# Fitting an antibody to a Lactobacillus putative transcriptional regulator

How can a binder satisfy a surface where arginines, a lysine and aspartates sit alongside a methionine and a tyrosine? Charged groups need polar partners to replace the water they lose, while nonpolar faces favor close packing. This site on a putative transcriptional regulator from Lactobacillus poses both problems to an antibody Fv.

Target: MKNRIKELRLKNHLTLRRLGKELDMYDSRISQYETGKRQPNIETWQKLADYFNVSVPYLQGFININIPNNFKFNSKKDAIDCIEKIMKALDISKEDLEKSIKDEKQD

Starting Fv: VH: QVQLVQSGAEVKKPGASVKVSCKAFGYTFTSHYIHWVRQAPGQGLEWVGWIYPDDGETNYAQKFQGRVTMTRDTSISTAYMELSRLRSDDTAVYYCARLVVKLYALDIWGQGTMVTVSS VL: DIQMTQSPSSVSASVGDRVTIACRASESIDDNLNWYQQRPGKAPQLLIYAASNLHSGVPSRFSGSGSGTDFTLTINSLQPEDFATYYCQQNHEEPLTFGGGTKLEIK

Predicted structure:
């Protein structure tokens, strides 16, 4: 699975050496993580995810939707707006959601 | 205080091995690379290699590949360098030094360990 | 491998003098150059990192400049404690290499 380490590094305008300085790692180790020649351990995955403010599964390339670790809402309105955006992005209708809820209650 | 303290001087015969220790104080041992650098009498500095104490990854100068082994014991914050099949031109002071990646520089050096190889 | 050439190999100077030491890399190393001071019988000590950044606790009479292949260390108003050997060192690529050293002696 192609991870997003290189993508996110470049989006943040970072060289390998600069990212390595932020994470206390040599640029060669970062390069190996980007290419898959070396696999980060769980602590390293979390360190990278925290640095880029993304989820570990998103960083690993397992999902295409970034859900930040600090995912919080300031109000009910903000939460509803986010839910509506997710529903639009995934083509989930109000009927689809109601049907799913109804099916779980019958279980 | 941050410091690196090395083991004492060694006298060895050609063909033997030597193991030098480097104990870290005053910082998180697993967070920084340890490099080994040697200096033959009256000569300059020569890089031997590094170890990353977190996972034990090493990288050695080609000149020493196959003769040097770097290890660490994180429970006592100590790095080791072992050099085998010693010859007279291995006579040198061996330094350990902490590399701080933020600086890309060796900011703290051990006091050095004299290794003398003579018949 | 990147070769580092220092000049001069030795210099005699008086207290209060201004001394300049040159270091040349065999290929561009950007600003990935460090300077170390080694007093007789002692371990090296970091003076300057990334070509021009003064390490903590190093007197302001020391300065570094250069990028690419040509670098200089300058000591303004030489003091008695500055009599030592000075080494440049590249950390651009492995193997890490040092200059041959410049021995600074009192006149």
């Amino acid at each position: 699975m192609k991870n997003r380490i290189k993508e996110l590094r470049l989006k943040n305008h970072l060289t390998l050496r600069r990212l390595g300085k932020e994470l206390d790692m040599y640029d060669s180790r970062i390069s190996q993580y980007e290419t898959g020649k070396r696999q980060p351990n769980i602590e390293t995955w979390q360190k990278l995810a925290d640095y880029f403010n993304v989820s570990v599964p998103y960083l690993q390339g397992f999902i295409n939707i970034n859900i930040p670790n600090n995912f919080k809402f300031n109000s009910k309105k903000d939460a509803i707006d986010c839910i509506e955006k997710i529903m639009k992005a995934l083509d989930i209708s109000k009927e689809d959601l109601e049907k799913s809820i109804k099916d779980e209650k019958q279980d | 205080q941050v410091q690196l303290v090395q083991s004492g001087a060694e006298v060895k015969k050609p063909g033997a091995s030597v193991k030098v220790s480097c104990k870290a104080f005053g910082y998180t041992f697993t967070s920084h690379y340890i490099h080994w650098v040697r200096q033959a009498p009256g000569q300059g500095l020569e890089w031997v290699g590094w170890i990353y104490p977190d996972d034990g990854e090493t990288n050695y100068a080609q000149k020493f590949q196959g003769r040097v082994t770097m290890t660490r014991d994180t429970s006592i914050s100590t790095a080791y360098m072992e050099l085998s099949r010693l010859r007279s031109d291995d006579t040198a002071v061996y330094y350990c030094a902490r590399l701080v990646v933020k600086l890309y520089a060796l900011d703290i050096w051990g006091q050095g360990t004299m290794v003398t190889v003579s018949s | 491998d990147i070769q580092m050439t220092q000049s001069p190999s030795s210099v005699s100077a008086s207290v209060g003098d201004r001394v300049t030491i040159a270091c040349r890399a065999s290929e561009s190393i950007d600003d990935n150059l460090n300077w170390y001071q080694q007093r007789p019988g002692k371990a090296p000590q970091l003076l300057i990192y990334a070509a021009s950044n003064l390490h903590s606790g190093v007197p302001s009479r020391f300065s570094g400049s250069g990028s690419g292949t040509d670098f200089t260390l300058t000591i303004n108003s030489l003091q008695p404690e500055d009599f030592a050997t000075y080494y440049c060192q590249q950390n651009h690529e492995e193997p890490l290499t040092f200059g041959g050293g410049t021995k600074l002696e009192i006149k």

All structures and binding effects described here are computed, and none is measured. Numbering is sequential along each chain. Antibody residues are marked VH or VL, and unmarked residues belong to the target. Each candidate is built on the incumbent, the best design so far.

## 1. VH p.Leu99Val

Q: Relative to the starting design, is this candidate predicted to be a tighter or a looser binder?

A: Tighter, and it becomes the incumbent. In CDR-H3, leucine and valine both rest against target Tyr26. The smaller side chain may fit more comfortably, but the contacts alone do not explain the gain.

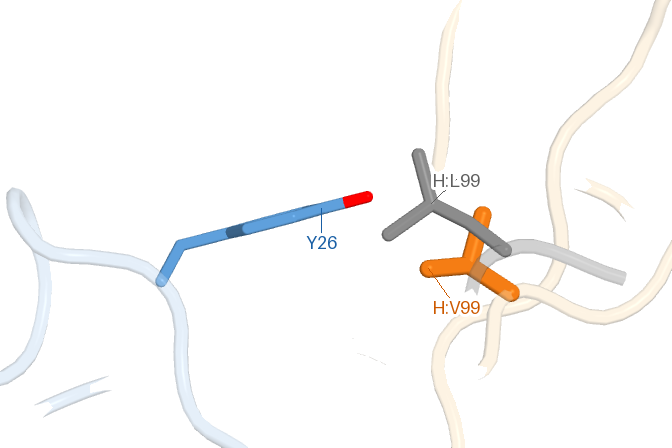
VH p.Leu99Val beside Tyr26, with the old side chain gray, the new one orange and target residues blue. Throughout, dashed lines are the polar contacts of just the one model drawn; the text counts only contacts that most of the models share.

## 2. VH p.Glu57Leu

Q: How is this candidate expected to fare against the incumbent?

A: Far worse. The CDR-H2 glutamate forms salt bridges with target Arg29 and Arg38, which leucine cannot do. No reliable binding geometry emerges, so the missing charge is a likely cause rather than a demonstrated one.

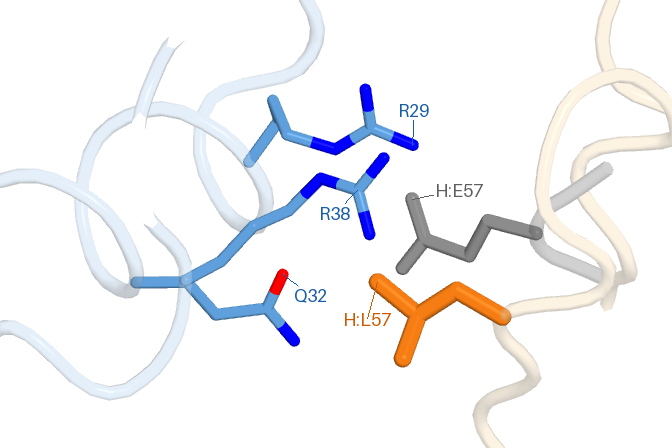
VH p.Glu57Leu with target Arg29, Gln32 and Arg38.

## 3. VH p.Tyr33Arg

Q: Does this mutation strengthen or weaken the modelled complex?

A: Neither appreciably, so the incumbent stays. The CDR-H1 tyrosine lies against target Met25 and Tyr26 and hydrogen-bonds to the Tyr26 backbone. Arginine still packs against Tyr26, bonds to it through its own backbone, and hydrogen-bonds to Ser28.

Neighbors adjust too: VH His35 and VH Trp50 lose contact with Tyr26, while VH Tyr52 gains it. The gains and losses plausibly cancel.

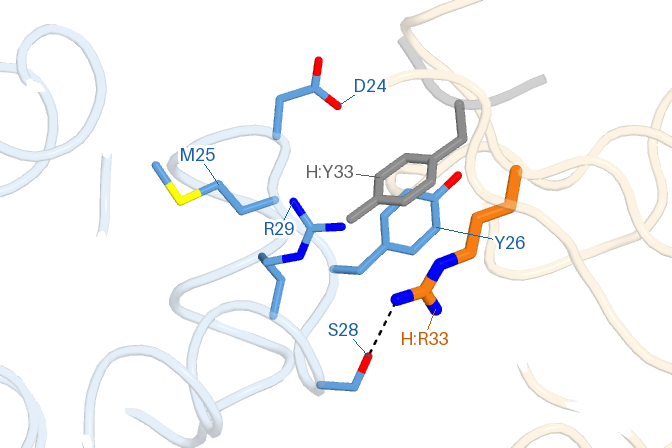
VH p.Tyr33Arg with target Met25, Tyr26 and Ser28.

## 4. VH p.Val101Met

Q: Does this mutation bring stronger predicted binding than the incumbent's?

A: No, binding weakens. Both residues cover target Asp24, Met25 and Tyr26 from CDR-H3, but only valine also hydrogen-bonds to Asp24 through its backbone. VH Val99 loses its Tyr26 contact as well, suggesting that the longer methionine displaces the loop.

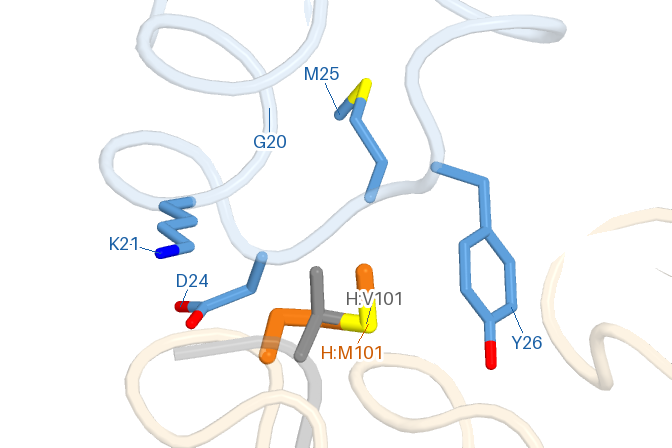
VH p.Val101Met with target Asp24, Met25 and Tyr26.

## 5. VH p.Tyr33Asn

Q: Is this candidate computed to bind more tightly or more loosely than the incumbent?

A: Far more loosely, and its placement on the target is uncertain. Asparagine can form hydrogen bonds, but it is probably too short to reproduce the packing and polar contacts that tyrosine or arginine makes around target Tyr26.

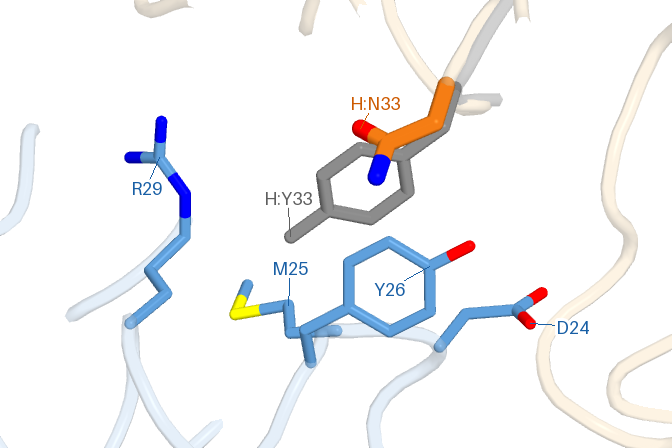
VH p.Tyr33Asn laid onto the incumbent's pose, near target Met25 and Tyr26.

## 6. VL p.Asn91Arg

Q: How does this candidate's predicted binding compare with the incumbent's?

A: It is much worse. The CDR-L3 asparagine hydrogen-bonds to target Arg17 through both backbone and side chain. Arginine would bring bulk and positive charge up to another cation, though without a dependable pose this remains an inference.

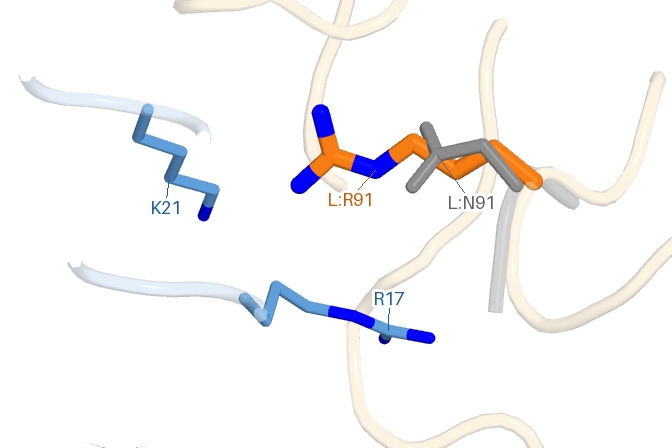
VL p.Asn91Arg with target Arg17 and Lys21.

## 7. VH p.Val101Ile

Q: Is this mutation expected to strengthen or weaken the complex?

A: Weaken it. Isoleucine keeps valine's packing and also reaches target Lys21, whose backbone gains a hydrogen bond from VH Lys102. However, the backbone bond from VH position 101 to Asp24 disappears, as with methionine, and VH Asp54 releases Asn41. Even one extra carbon seems to disturb the fit.

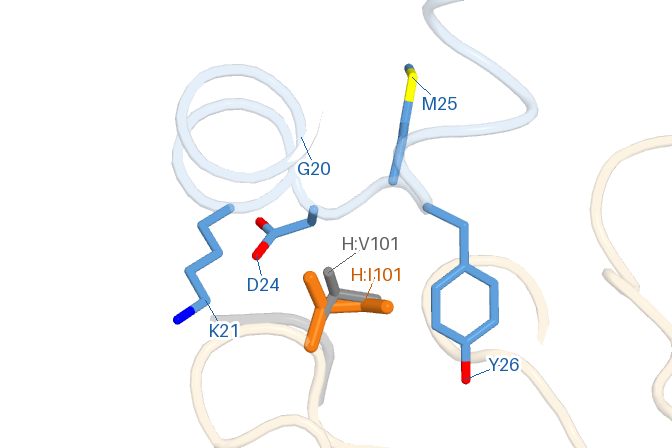
VH p.Val101Ile with target Lys21, Asp24, Met25 and Tyr26.

## 8. VH p.Val100Leu

Q: Does this mutation produce stronger computed binding than the incumbent's?

A: Yes, and it is carried forward. Either CDR-H3 residue only grazes target Asp24, and VH Val99 stops packing against Tyr26. These contacts do not account for the improvement, which might instead reflect loop shape.

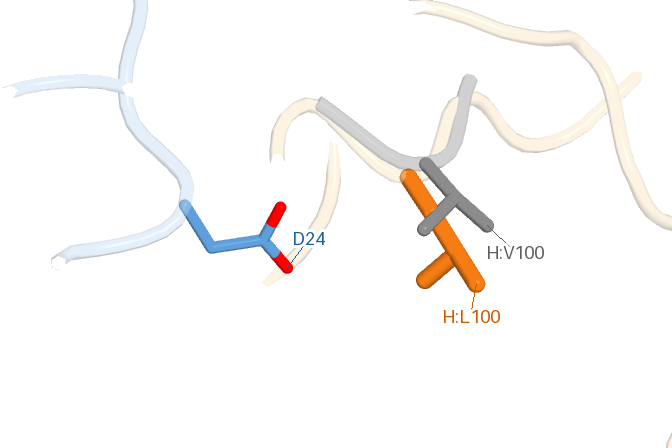
VH p.Val100Leu with target Asp24.

## 9. VH p.Tyr33Phe

Q: Relative to the incumbent, is this a tighter or a looser binder in the prediction?

A: Much looser, with no trustworthy bound arrangement. Phenylalanine keeps the ring but lacks the hydroxyl that can bond to the backbone of target Tyr26. Taken with the arginine and asparagine results, this suggests that the position needs both reach and a hydrogen-bond donor.

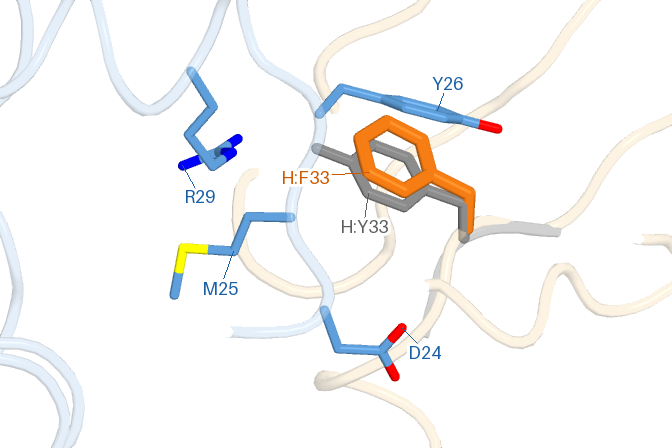
VH p.Tyr33Phe laid onto the incumbent's pose, near target Met25 and Tyr26.

## 10. VH p.Tyr104Asp

Q: How is this candidate predicted to fare beside the incumbent?

A: Worse. The CDR-H3 tyrosine spreads across target Arg17, Lys21 and Tyr26, whereas aspartate merely brushes Tyr26. An acid might seem suited to the nearby cations, but no salt bridge forms. VH Val101 gains contact with Lys21, apparently too little to replace the ring.

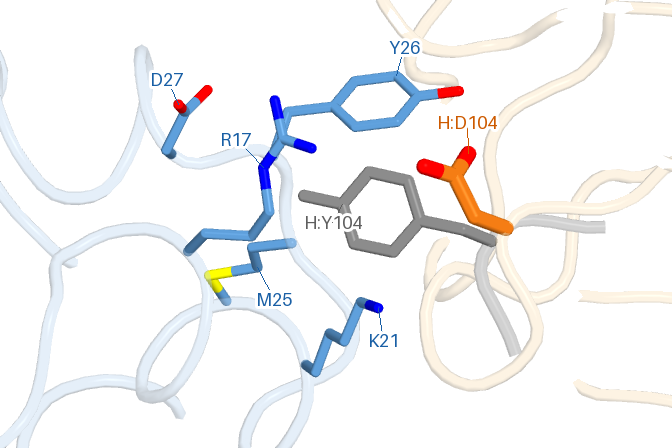
VH p.Tyr104Asp with target Arg17, Lys21 and Tyr26.

## 11. VH p.Trp50Ile

Q: Does this mutation strengthen or weaken the predicted complex?

A: It weakens it greatly. Isoleucine still meets target Tyr26 from CDR-H2, but VH His32 and VH Val101 lose their hydrogen bonds to Asp24, and VH Tyr33 leaves Met25. New bonds to Asp27 and Arg17 form elsewhere without rescuing the candidate. The broad indole may help seat the whole interface.

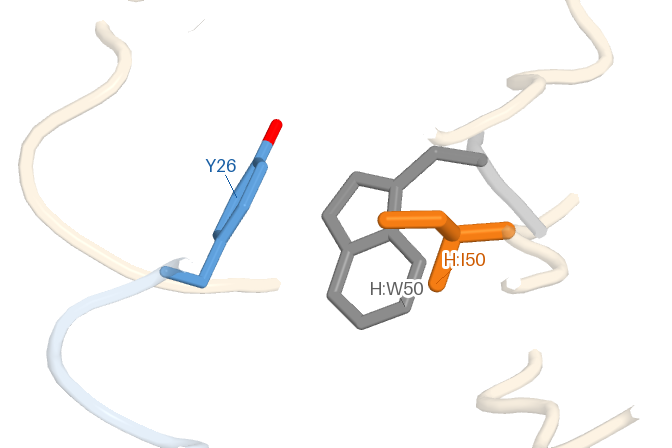
VH p.Trp50Ile with target Tyr26.

## 12. VH p.Asp54Pro + VH p.Lys102Thr

Q: Does this pair bring about stronger modelled binding than the incumbent's?

A: No, binding weakens sharply. In CDR-H2, proline gives up aspartate's hydrogen bond to target Asn41 and may distort the loop. In CDR-H3, threonine keeps lysine's backbone bond to Asp24 and adds packing there. Proline looks the likelier cause, but neither mutation is tested alone.

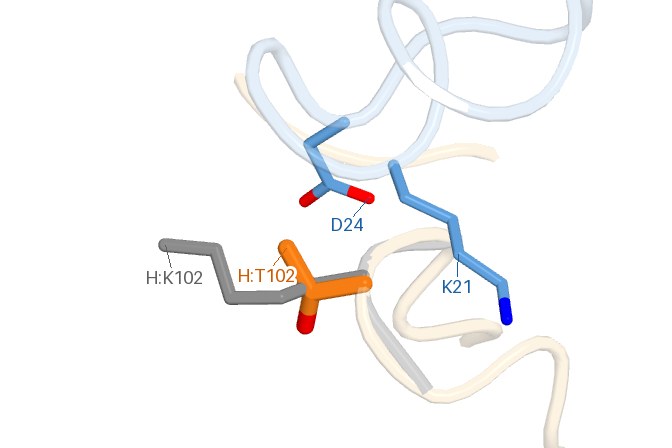
VH p.Lys102Thr with target Lys21 and Asp24.

## 13. VH p.Tyr104Arg

Q: Is this candidate expected to bind more tightly or more loosely than the incumbent?

A: More loosely. Arginine preserves packing against target Arg17 and Tyr26, but loses Lys21 and puts its positive charge close to Arg17. Since aspartate also loses ground, a broad, neutral ring appears to suit this spot better than either charge.

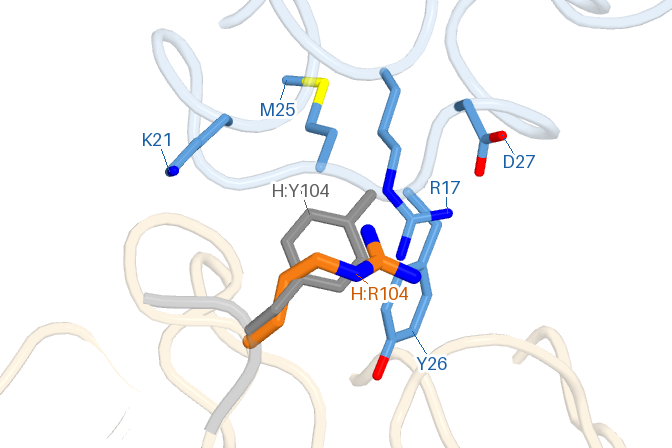
VH p.Tyr104Arg with target Arg17, Lys21 and Tyr26.

## 14. VH p.Asp54His + VH p.Asp55Gln

Q: Briefly, how does this candidate's computed binding compare with the incumbent's?

A: It is far worse, and the bound structure is uncertain. In the incumbent's CDR-H2, VH Asp54 hydrogen-bonds to target Asn41, and VH Asp55 forms salt bridges with Arg29 and Arg38. Removing both acids probably spoils the charge match, although their separate contributions are unknown.

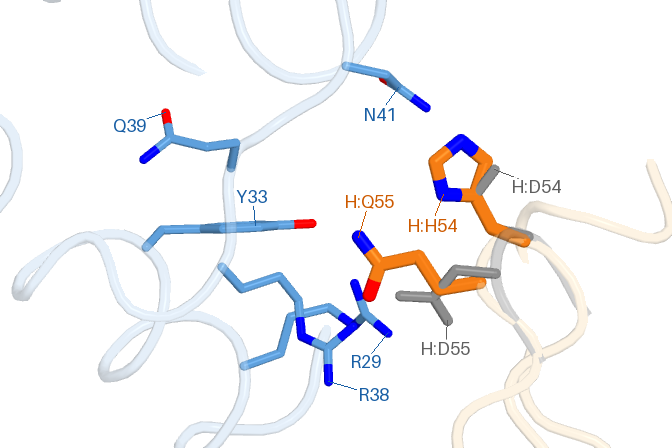
VH p.Asp54His + VH p.Asp55Gln laid onto the incumbent's pose, near target Arg29, Arg38 and Asn41.

## 15. VL p.His92Asp

Q: Is this mutation predicted to strengthen or weaken the complex?

A: It leaves it about the same, so histidine stays. Both CDR-L3 residues make only glancing contact with target Arg17. An opposite charge seems to offer little unless it is positioned to pair.

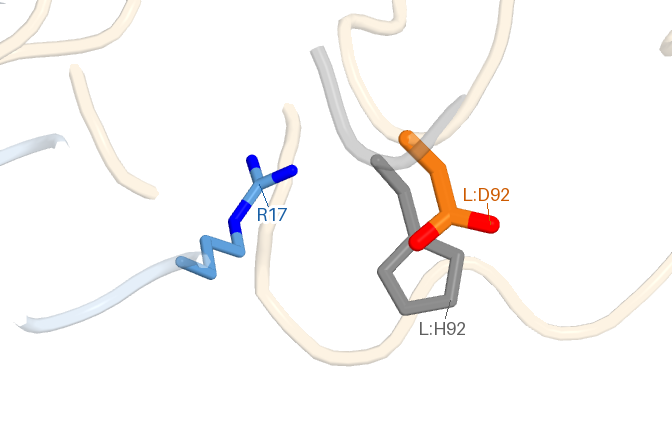
VL p.His92Asp with target Arg17.

## 16. VL p.Asn32Asp + VL p.Glu94Trp

Q: Does this pair give stronger predicted binding than the incumbent's?

A: Yes, and both mutations are kept. In CDR-L1, aspartate turns asparagine's hydrogen bond with target Arg17 into a salt bridge, adding charge with little change of shape. In CDR-L3, tryptophan settles against Tyr26, where glutamate has no lasting contact. Either mutation, or both, could supply the gain.

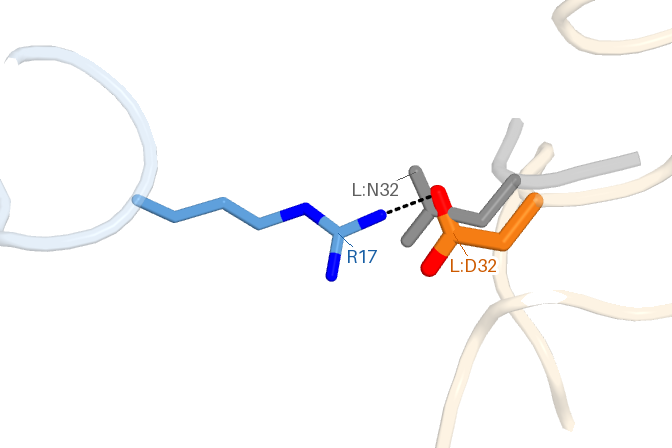
VL p.Asn32Asp with target Arg17.

## What the predictions favor

The best design is candidate 16, carrying VH p.Leu99Val + VH p.Val100Leu + VL p.Asn32Asp + VL p.Glu94Trp. Its predicted binding is far better than the starting design's, and its interface is modelled with confidence.

Final Fv: VH: QVQLVQSGAEVKKPGASVKVSCKAFGYTFTSHYIHWVRQAPGQGLEWVGWIYPDDGETNYAQKFQGRVTMTRDTSISTAYMELSRLRSDDTAVYYCARVLVKLYALDIWGQGTMVTVSS VL: DIQMTQSPSSVSASVGDRVTIACRASESIDDDLNWYQQRPGKAPQLLIYAASNLHSGVPSRFSGSGSGTDFTLTINSLQPEDFATYYCQQNHEWPLTFGGGTKLEIK

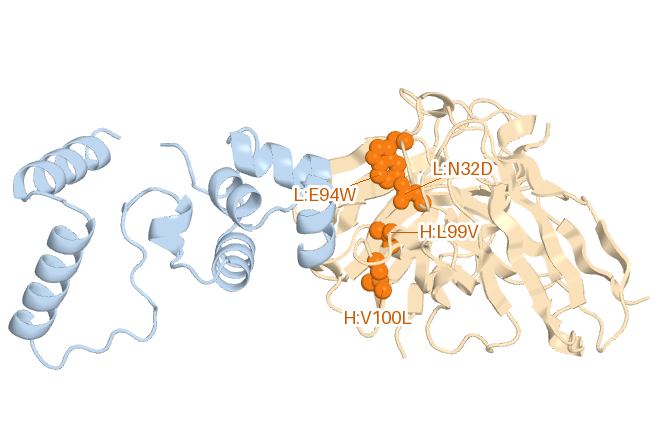
The final complex, with the target pale blue, the binder pale orange and side chains that differ from the start as orange spheres.

Around target Tyr26, the predictions favor large aromatics: VH Tyr33, VH Trp50, VH Tyr104 and possibly VL Trp94, with a hydrogen bond from VH His35. VH position 33 appears to need length plus a donor, so arginine is tolerated there. In CDR-H3, they favor valine at VH 99, leucine at VH 100 and a compact valine at VH 101, whose backbone bonds to Asp24.

The target's arginines are best met by well-placed acids: VH Asp55 and VH Glu57 for Arg29 and Arg38, and probably VL Asp32, alongside neutral VL Asn91, for Arg17. The predictions argue against removing the CDR-H2 acids, bringing positive charge near Arg17, enlarging VH Val101 or trading the aromatics around Tyr26 for small side chains.